Nanobody substitutions against a DUF982 protein

The target is a DUF982 domain-containing protein from Brucellaceae, and the sequence shown may be a single domain of it. The site considered here is mostly helical, with an adjoining loop, and mixes acidic, polar and hydrophobic side chains.

Target sequence: MNSAGLLRLEDSSMAWGKPVDVQLYGTGKYLIVTTTERAAESLLYEWPENSRGQEYQGALQACLADLEGLPNTARSSFIKAAKASCLTIRKSLQ

Starting nanobody (VHH): EVQLVESGGGVVQPGGSLRLSCAASGFTFDIDLMYWYRQAAGIERELIASIYPFGESKYVDSVKGRFTISRDNSENTMYLQMNSLRAEDTGLYYCARRTFSSLRYSGSGLKRFDYWGQGTLVTVSS

Folding the sequences together gives this model.
């Protein structure tokens, strides 16, 4: 099986050392993001439709680069997208 | 089912041009990354170009300025325009597609699927 891409998919670069807590589900309701996969899922399926501009697209692209094991800015781009979407980011509760 | 079929390979003289096509059929996942790889004899398959959903494209240094990746979403087809071909460009050229889908009730993230075509042969010789 030609699985060169599969080996790259299993790199640990998808785990974030410091979580990002984003108020995505309404007042006081936070998504706690600890991996690039969870960030990408939130962008694809849970992100406000009216907030999918340039910063959103950049974040999704950065997350995809991370999932491929390439140099990326996934965490910082996700934070930028949340701020551009007027979503509150709180300090981690850990 | 997703199927990828490459075409457009052939024999060309150094300095010549070829345009490869990758026609895809099947359903579209939520996100598609598309790639061109090549494999010369005795060498592992190498990524040479990629195109992201929002249009950004990337190339390895050996093909920058000579190759252009593009996609036509209306025909579900990806292209690789290869100009200024060199003998070292000889090889079997594969298109690949990486798609992602999430389980609706899982909080565990995306499931990744990789699809490959069968390849189209490019021979650069005088």
């Amino acid at each position: 099986m030609n699985s060169a891409g599969l080996l790259r998919l299993e790199d640990s670069s998808m785990a974030w050392g410091k979580p990002v807590d984003v108020q995505l589900y309404g007042t006081g309701k936070y998504l706690i993001v600890t991996t690039t996969e969870r960030a990408a899922e939130s962008l694809l399926y849970e992100w406000p439709e009216n907030s999918r501009g340039q910063e959103y697209q950049g974040a999704l692209q950065a997350c995809l680069a991370d999932l491929e094991g390439l140099p990326n800015t996934a965490r910082s781009s996700f934070i930028k997208a949340a701020k551009a979407s007027c979503l509150t980011i709180r300090k981690s509760l850990q | 089912e997703v199927q990828l079929v490459e075409s457009g390979g052939g024999v060309v003289q150094p300095g010549g041009s070829l345009r490869l096509s990758c026609a895809a059929s099947g359903f579209t996942f939520d996100i598609d990354l598309m790639y061109w790889y090549r494999q010369a004899a005795g060498i592992e398959r190498e990524l040479i170009a990629s195109i992201y959903p929002f249009g950004e494209s990337k190339y390895v240094d050996s093909v920058k300025g000579r190759f252009t990746i593009s996609r036509d979403n209306s025909e579900n087809t990806m292209y690789l325009q290869m100009n200024s071909l060199r003998a070292e460009d000889t090889g079997l050229y594969y298109c690949a597609r990486r798609t992602f889908s999430s389980l609706r009730y899982s909080g565990s993230g995306l499931k990744r699927f990789d699809y490959w075509g069968q390849g189209t042969l490019v021979t650069v010789s005088s």

All structures and binding outcomes here are computed predictions, not experimental measurements. Residues are numbered sequentially along each chain, not by an antibody scheme, and CDR1, CDR2 and CDR3 are the binder's variable loops. Each variant is made from the running best, initially the starting nanobody, and compared with it. Substitutions carry forward only where stated.

1. Is predicted binding to the target worse or better with L110I? Result: Worse. The substitution moves the branch of this CDR3 side chain closer to the backbone. Neither design can be placed reliably on the target, so contacts cannot explain the decline.

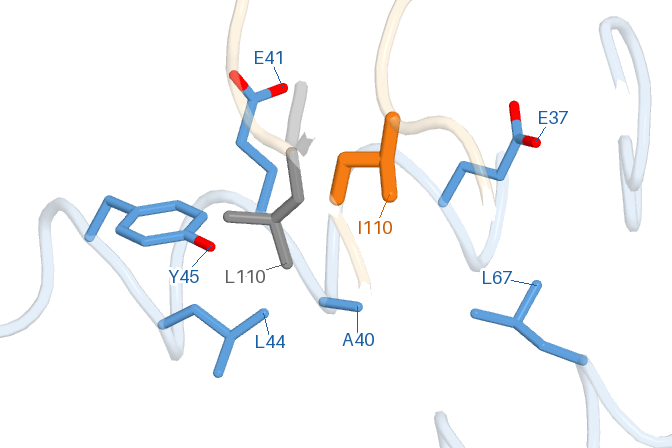
L110I is shown with the old side chain in gray, the new one in orange, and target residues, including Glu37, Ala40 and Glu41, in blue. Here and below, any dashes link polar atoms that lie close in one sampled model; some don't hold up in repeat predictions, and the text doesn't count them.

2. Does F54R render the binder less effective at binding the target in the model? Result: Yes, less effective. An aromatic ring in CDR2 gives way to a flexible, positively charged side chain. With no dependable pose for either design, the cause remains open.

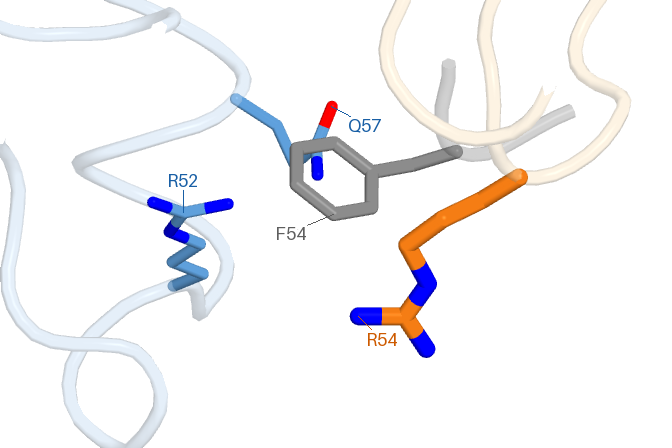
F54R is shown near target Arg52 and Gln57, with the old binder overlaid on the new pose.

3. Would the E56D variant be expected to bind better or worse than the running best? Result: Neither; about the same. This CDR2 side chain keeps its negative charge and shortens by one carbon. The binder's placement remains too uncertain to compare contacts.

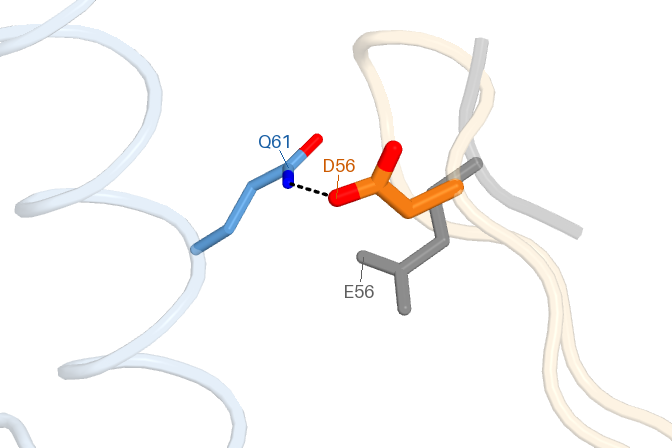
E56D is shown beside target Gln61.

4. Is modelled binding worse or better with Y52F? Result: Better. Removing the hydroxyl from this CDR2 ring yields a credible pose where there was none, with binder Phe52 resting against target Gln61, Leu64, Ala65 and Leu70. This largely nonpolar patch probably suits a plain ring, since burying a hydroxyl costs it its bonds to water. Y52F carries forward.

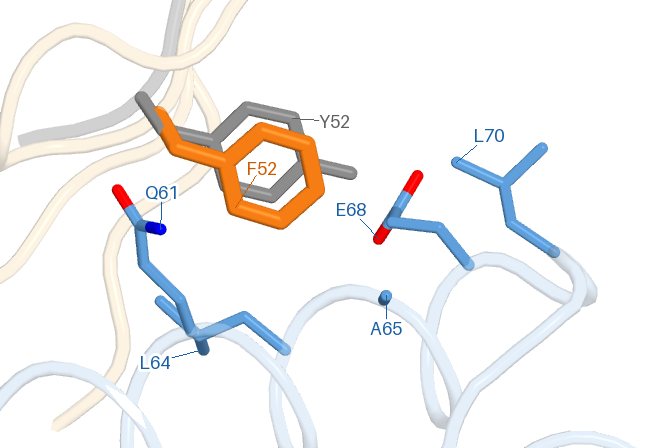
Y52F is shown among target Gln61, Leu64, Ala65, Glu68 and Leu70.

5. Does F54N/S102Y make the binder less effective in the prediction? Result: Yes, far less effective. Beforehand, binder Phe54 lies against target Gln57, Leu60 and Gln61, with a backbone hydrogen bond to Gln61. In CDR3, Ser102 hydrogen-bonds to target Glu41 and meets Tyr45 through packing and a backbone hydrogen bond. The variant has no reliable pose. Losing one ring and crowding in another could both hurt, but this pair cannot separate the effects.

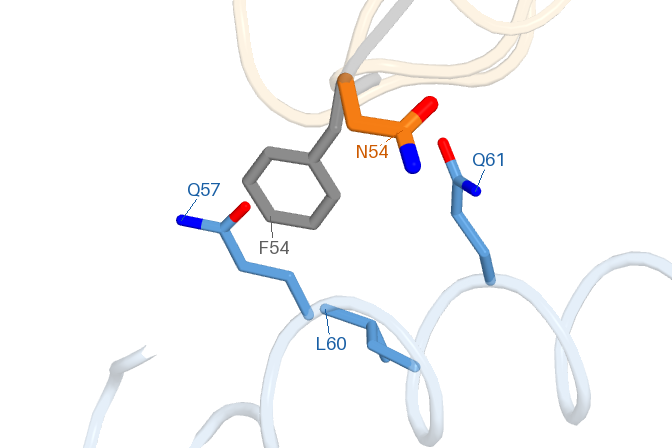
F54N is shown near target Gln57, Leu60 and Gln61, with the variant overlaid on the earlier pose.

6. Would the Y35K/F100Y variant be predicted to bind better or worse than the running best? Result: Better. In CDR1, Tyr35 touches and hydrogen-bonds to target Glu68, whereas Lys35 forms a salt bridge with it. In CDR3, Tyr100 retains the phenylalanine's packing against target Leu64 and Leu67, and trades a backbone hydrogen bond to Tyr45 for a hydrogen bond to Glu68. Binder Gly109 also gains a backbone hydrogen bond to target Glu41. Both new side chains suit a carboxylate, so neither can take the credit from this comparison alone. Both carry forward.

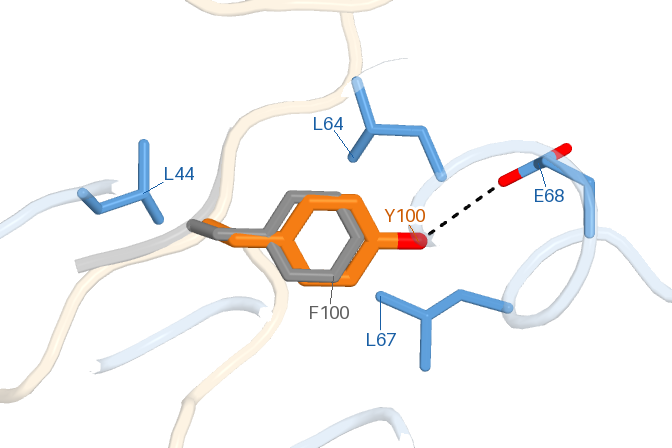
F100Y is shown with target Leu44, Leu64, Leu67 and Glu68.

7. Is computed binding worse or better with P53L? Result: Worse. Pro53 in CDR2 sits against target Leu64, while the larger leucine finds no lasting contact. Binder Lys58 now reaches target Leu70, but binder Ser102 loses its hydrogen bond to target Glu41. Proline's rigid ring may supply a loop shape that hydrophobic bulk cannot replace.

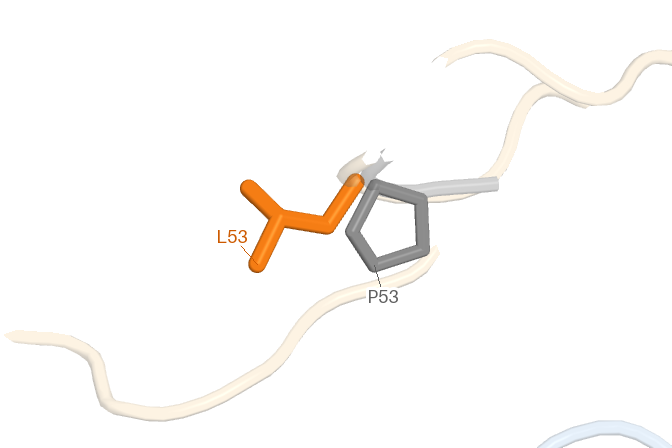
P53L is shown with the old binder overlaid on the new pose and no target residue close enough to draw.

8. Does F54N alone render the binder less effective in the model? Result: Yes, less effective. Binder Phe54 covers target Gln57 and Leu60, while asparagine instead touches and hydrogen-bonds to Gln61. The new polar contact apparently does not repay the loss of the ring's broad packing surface.

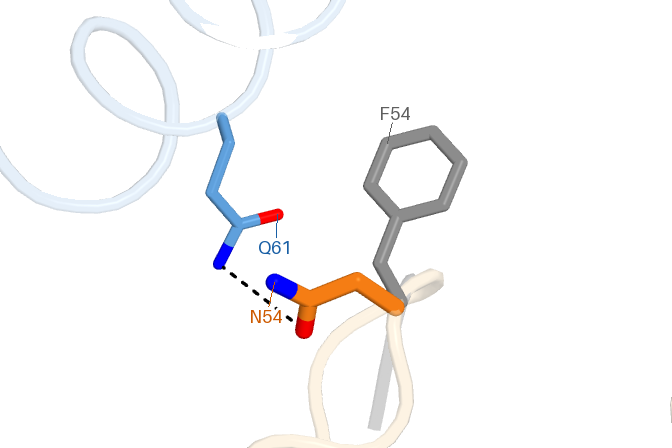
F54N is shown beside target Gln61, with the old binder overlaid on the new pose.

9. Would the L110I variant now be expected to bind better or worse than the running best? Result: Worse. Binder Leu110 lies against target Glu37 and Glu41 and makes a backbone hydrogen bond to Glu37. Isoleucine touches Ala40 and Glu41 without that bond, and binder Gly109 loses its backbone bond to target Glu41. Branching near the backbone may disturb this stretch of CDR3 enough to outweigh new contacts from binder Phe54 and Gly55 to target Gln61.

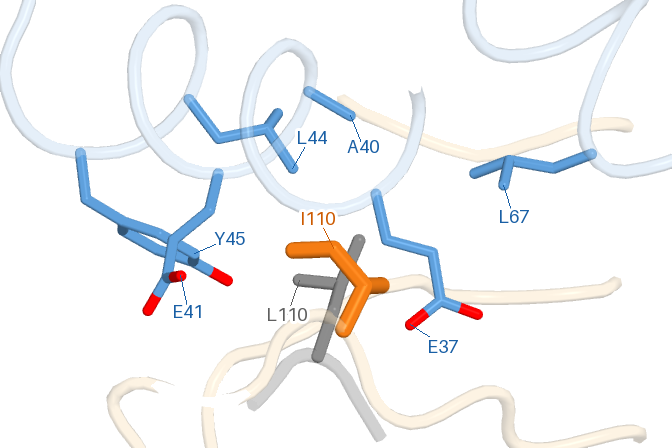
L110I is shown with target residues including Glu37, Ala40 and Glu41.

10. Is predicted binding worse or better with E56G/S101F? Result: Neither; about the same. Binder Glu56 packs against and hydrogen-bonds to target Gln61, which glycine only grazes. CDR3 position 101 hardly meets target Tyr45 as either serine or phenylalanine, and binder Gly109 loses its backbone bond to target Glu41. The lost contacts may be worth little, or the substitutions may offset each other.

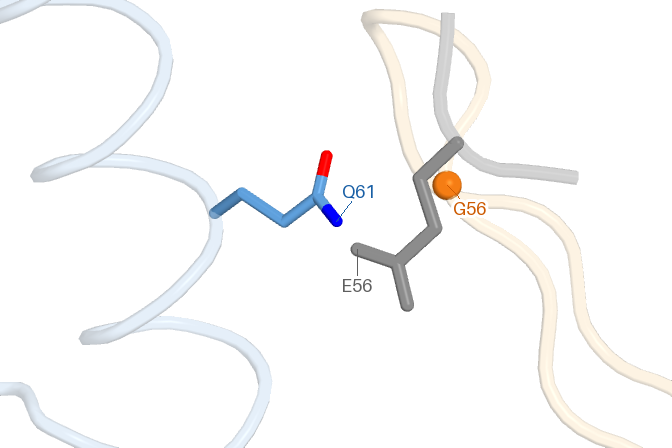
E56G is shown beside target Gln61.

11. Does Y100L make the binder less effective in the prediction? Result: Yes, far less effective. Binder Tyr100 spans target Leu64 and Leu67 and hydrogen-bonds to Glu68, while leucine retains only Leu64. The binder shifts, and its Phe54 picks up contacts with target Gln61. Leucine probably lacks the reach and polar tip needed to serve both the hydrophobic patch and its acidic edge.

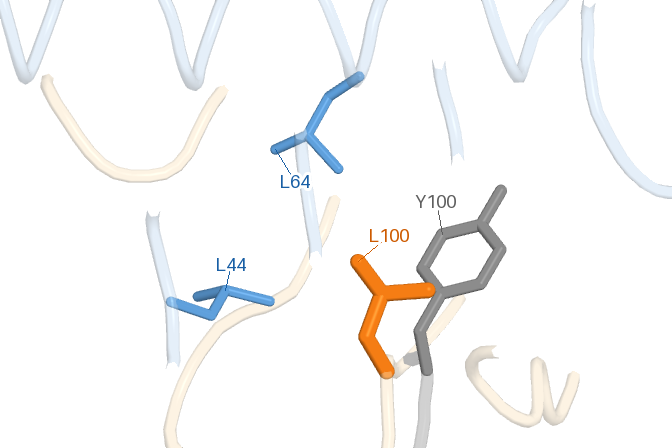
Y100L is shown near target Leu44 and Leu64, with the old binder overlaid on the new pose.

12. Would the P53G variant be predicted to bind better or worse than the running best? Result: Far worse. Glycine removes the binder ring that touches target Leu64, and no trustworthy pose remains. Together with P53L, this suggests that CDR2 depends on proline's restricted backbone as well as its compact contact.

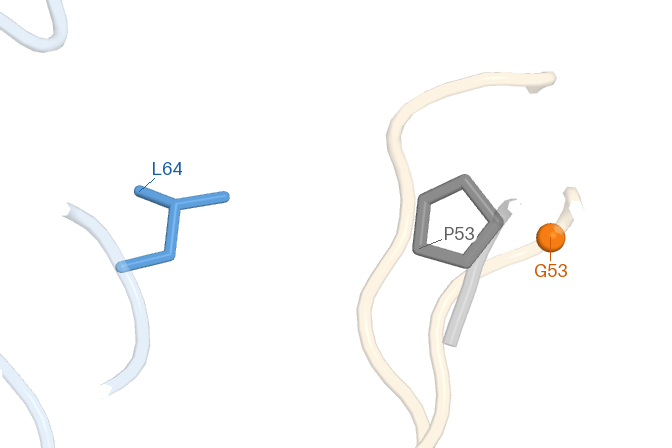
P53G is shown beside target Leu64.

13. Is modelled binding worse or better with K58H? Result: Better. Lys58 in CDR2 has no persistent target contact, whereas histidine settles against target Leu70, plausibly because a compact ring packs more readily than a mobile, charged chain. Binder Phe54 and Gly55 gain backbone hydrogen bonds to target Gln61, and Phe54 also packs against it. These gains seem to outweigh losing binder Ile31's contact with target Leu60 and a hydrogen bond from binder Glu56 to target Gln61. K58H carries forward.

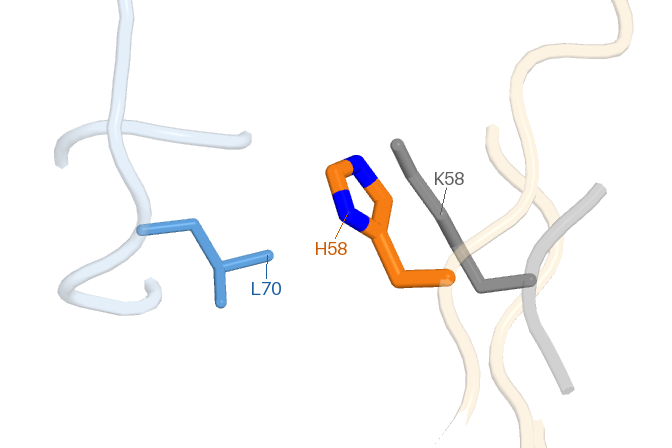
K58H is shown beside target Leu70.

14. Does K35Y render the binder less effective in the model? Result: No; about equally effective. A hydrogen bond replaces the salt bridge to target Glu68. Binder Leu33 gains contact with target Leu64, while binder Ser106 loses contact with target Tyr45. The tolerance for either residue suggests that F100Y supplies most of the gain in variant 6, although the background now differs. Lys35 stays.

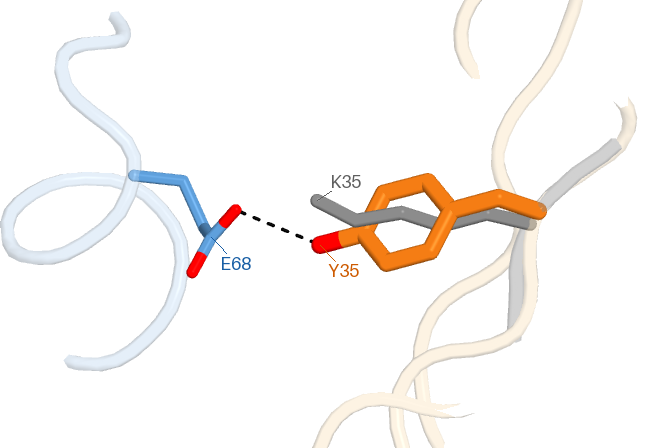
K35Y is shown beside target Glu68.

15. Would the L110N variant be expected to bind better or worse than the running best? Result: Far worse. Asparagine keeps neither binder Leu110's packing against target Glu37 and Glu41 nor its backbone bond to Glu37. The pose moves, and target Gln61 loses contacts with binder Phe54 and Gly55, though it regains a hydrogen bond with binder Glu56. Leucine probably fits against the nonpolar stems of the target glutamates, a role ill suited to a polar amide.

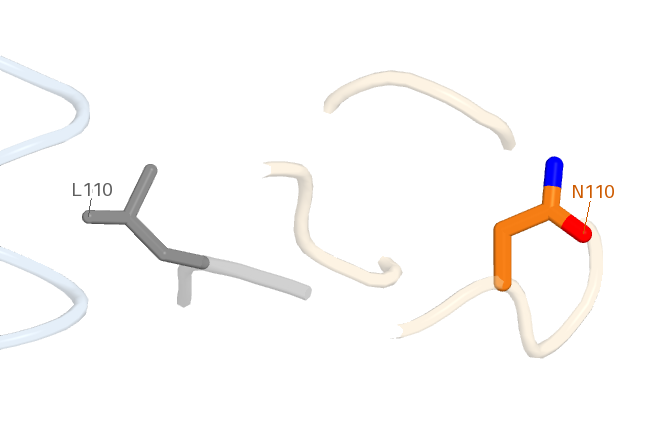
L110N is shown with the old binder overlaid on the new pose and no target residue near enough to draw.

16. Is computed binding worse or better with E56D in the present background? Result: Better. Binder Asp56 keeps the glutamate's packing and backbone hydrogen bond with target Gln61 and adds another hydrogen bond to it. The shorter side chain may hold its carboxylate in a better position. The same substitution is neutral in variant 3, suggesting that its benefit requires an already well-seated CDR2. E56D carries forward.

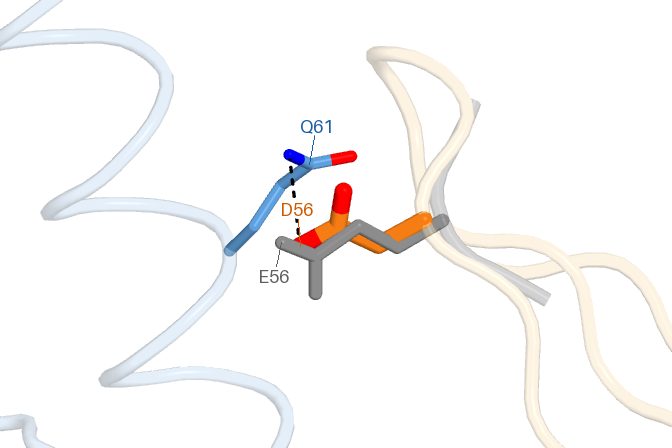
E56D is shown next to target Gln61.

17. Does L110R make the binder less effective in the prediction? Result: Yes, far less effective. Despite its positive charge, arginine forms no stable contact in place of leucine's with target Glu37 and Glu41. The pose changes, with binder Ser106 losing its hold on target Glu46 and binder Gly55 its backbone bond to target Gln61. Binder Tyr100 and Leu103 gain contacts with target Tyr45 and Glu41, respectively. Fit appears to matter more at this position than opposite charge.

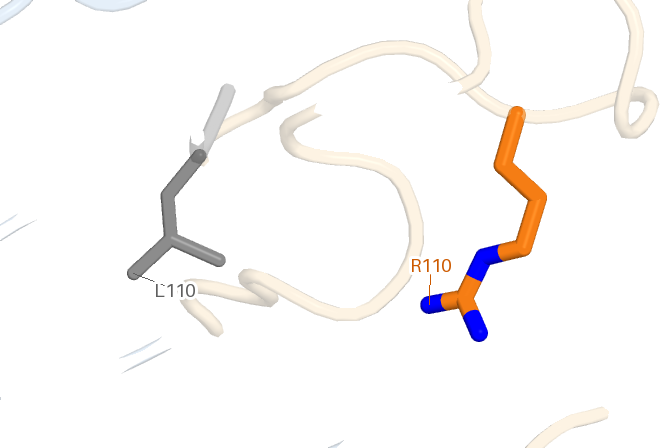
L110R is shown with the old binder overlaid on the new pose and no target residue within drawing range.

18. Would the L33P/F52Y variant be predicted to bind better or worse than the running best? Result: Far worse. In CDR1, Leu33 touches target Glu68, while Pro33 touches target Leu64. Binder Tyr52 keeps all the phenylalanine's partners and adds packing and a hydrogen bond with target Glu68, so the contacts do not explain the drop. Proline may strain the backbone, and variant 4 suggests a cost for the hydroxyl, but their shares are unknown.

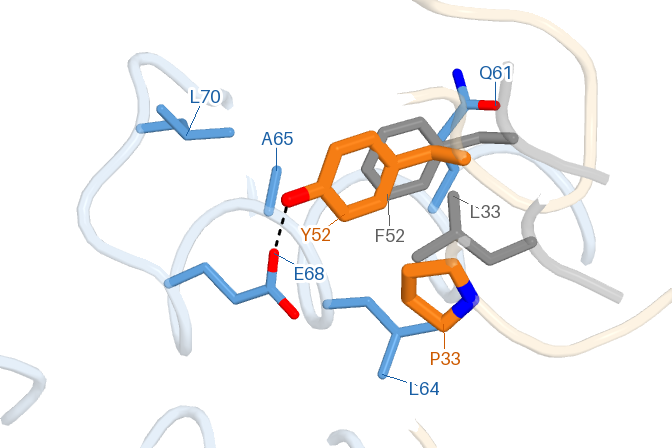
L33P/F52Y is shown with target Gln61, Leu64, Ala65, Glu68 and Leu70.

19. Is predicted binding worse or better with D56G? Result: Worse. Binder Asp56's packing and hydrogen bonds with target Gln61 dwindle to a glancing contact. The binder shifts, and its Phe54 and Gly55 also lose their contacts with that glutamine. Aspartate may steady this whole turn more than glutamate does, which would fit the tolerance for glycine in variant 10.

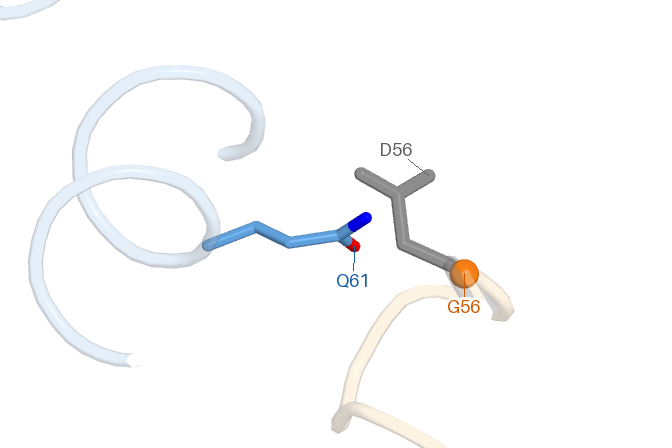
D56G is shown beside target Gln61.

The best design overall is variant 16, which carries Y35K/Y52F/E56D/K58H/F100Y. It is predicted to bind far better than the starting nanobody, and its interface is modelled with confidence.

Final sequence: EVQLVESGGGVVQPGGSLRLSCAASGFTFDIDLMKWYRQAAGIERELIASIFPFGDSHYVDSVKGRFTISRDNSENTMYLQMNSLRAEDTGLYYCARRTYSSLRYSGSGLKRFDYWGQGTLVTVSS

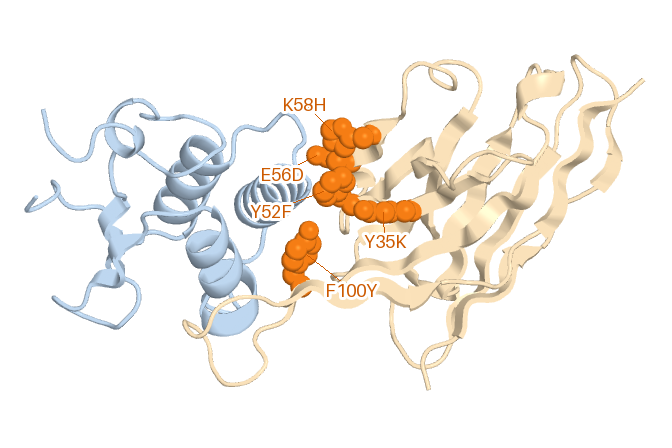
The final complex shows the target in pale blue and the binder in pale orange, with side chains that differ from the start as orange spheres.

The predictions favor a binder that covers the target's hydrophobic patch at Leu64, Leu67 and Leu70 with rings: phenylalanine at binder position 52, proline at 53, histidine at 58 and tyrosine at 100. Beside this patch, target Glu68 takes a hydrogen bond from binder Tyr100 and salt bridges from binder Arg98 and Lys35, though tyrosine serves about as well at 35. Around target Gln57, Leu60 and Gln61, the preference is for an aromatic Phe54 and a short, acidic Asp56 on the binder, supported by backbone hydrogen bonds along that turn.

On the other side of the site, the models place the binder's small Ser102 and Ser106 through Gly109 in a hydrogen-bond network with target Glu41, Tyr45 and Glu46, and favor leucine at binder position 110 against target Glu37 and Glu41. They disfavor isoleucine, asparagine or arginine at 110, leucine or glycine at 53, polar replacements at 54, leucine at 100, tyrosine at 52, and trading Asp56 for glycine. Against this target, an added hydrogen bond or opposite charge is not predicted to make up for lost packing and loop shape.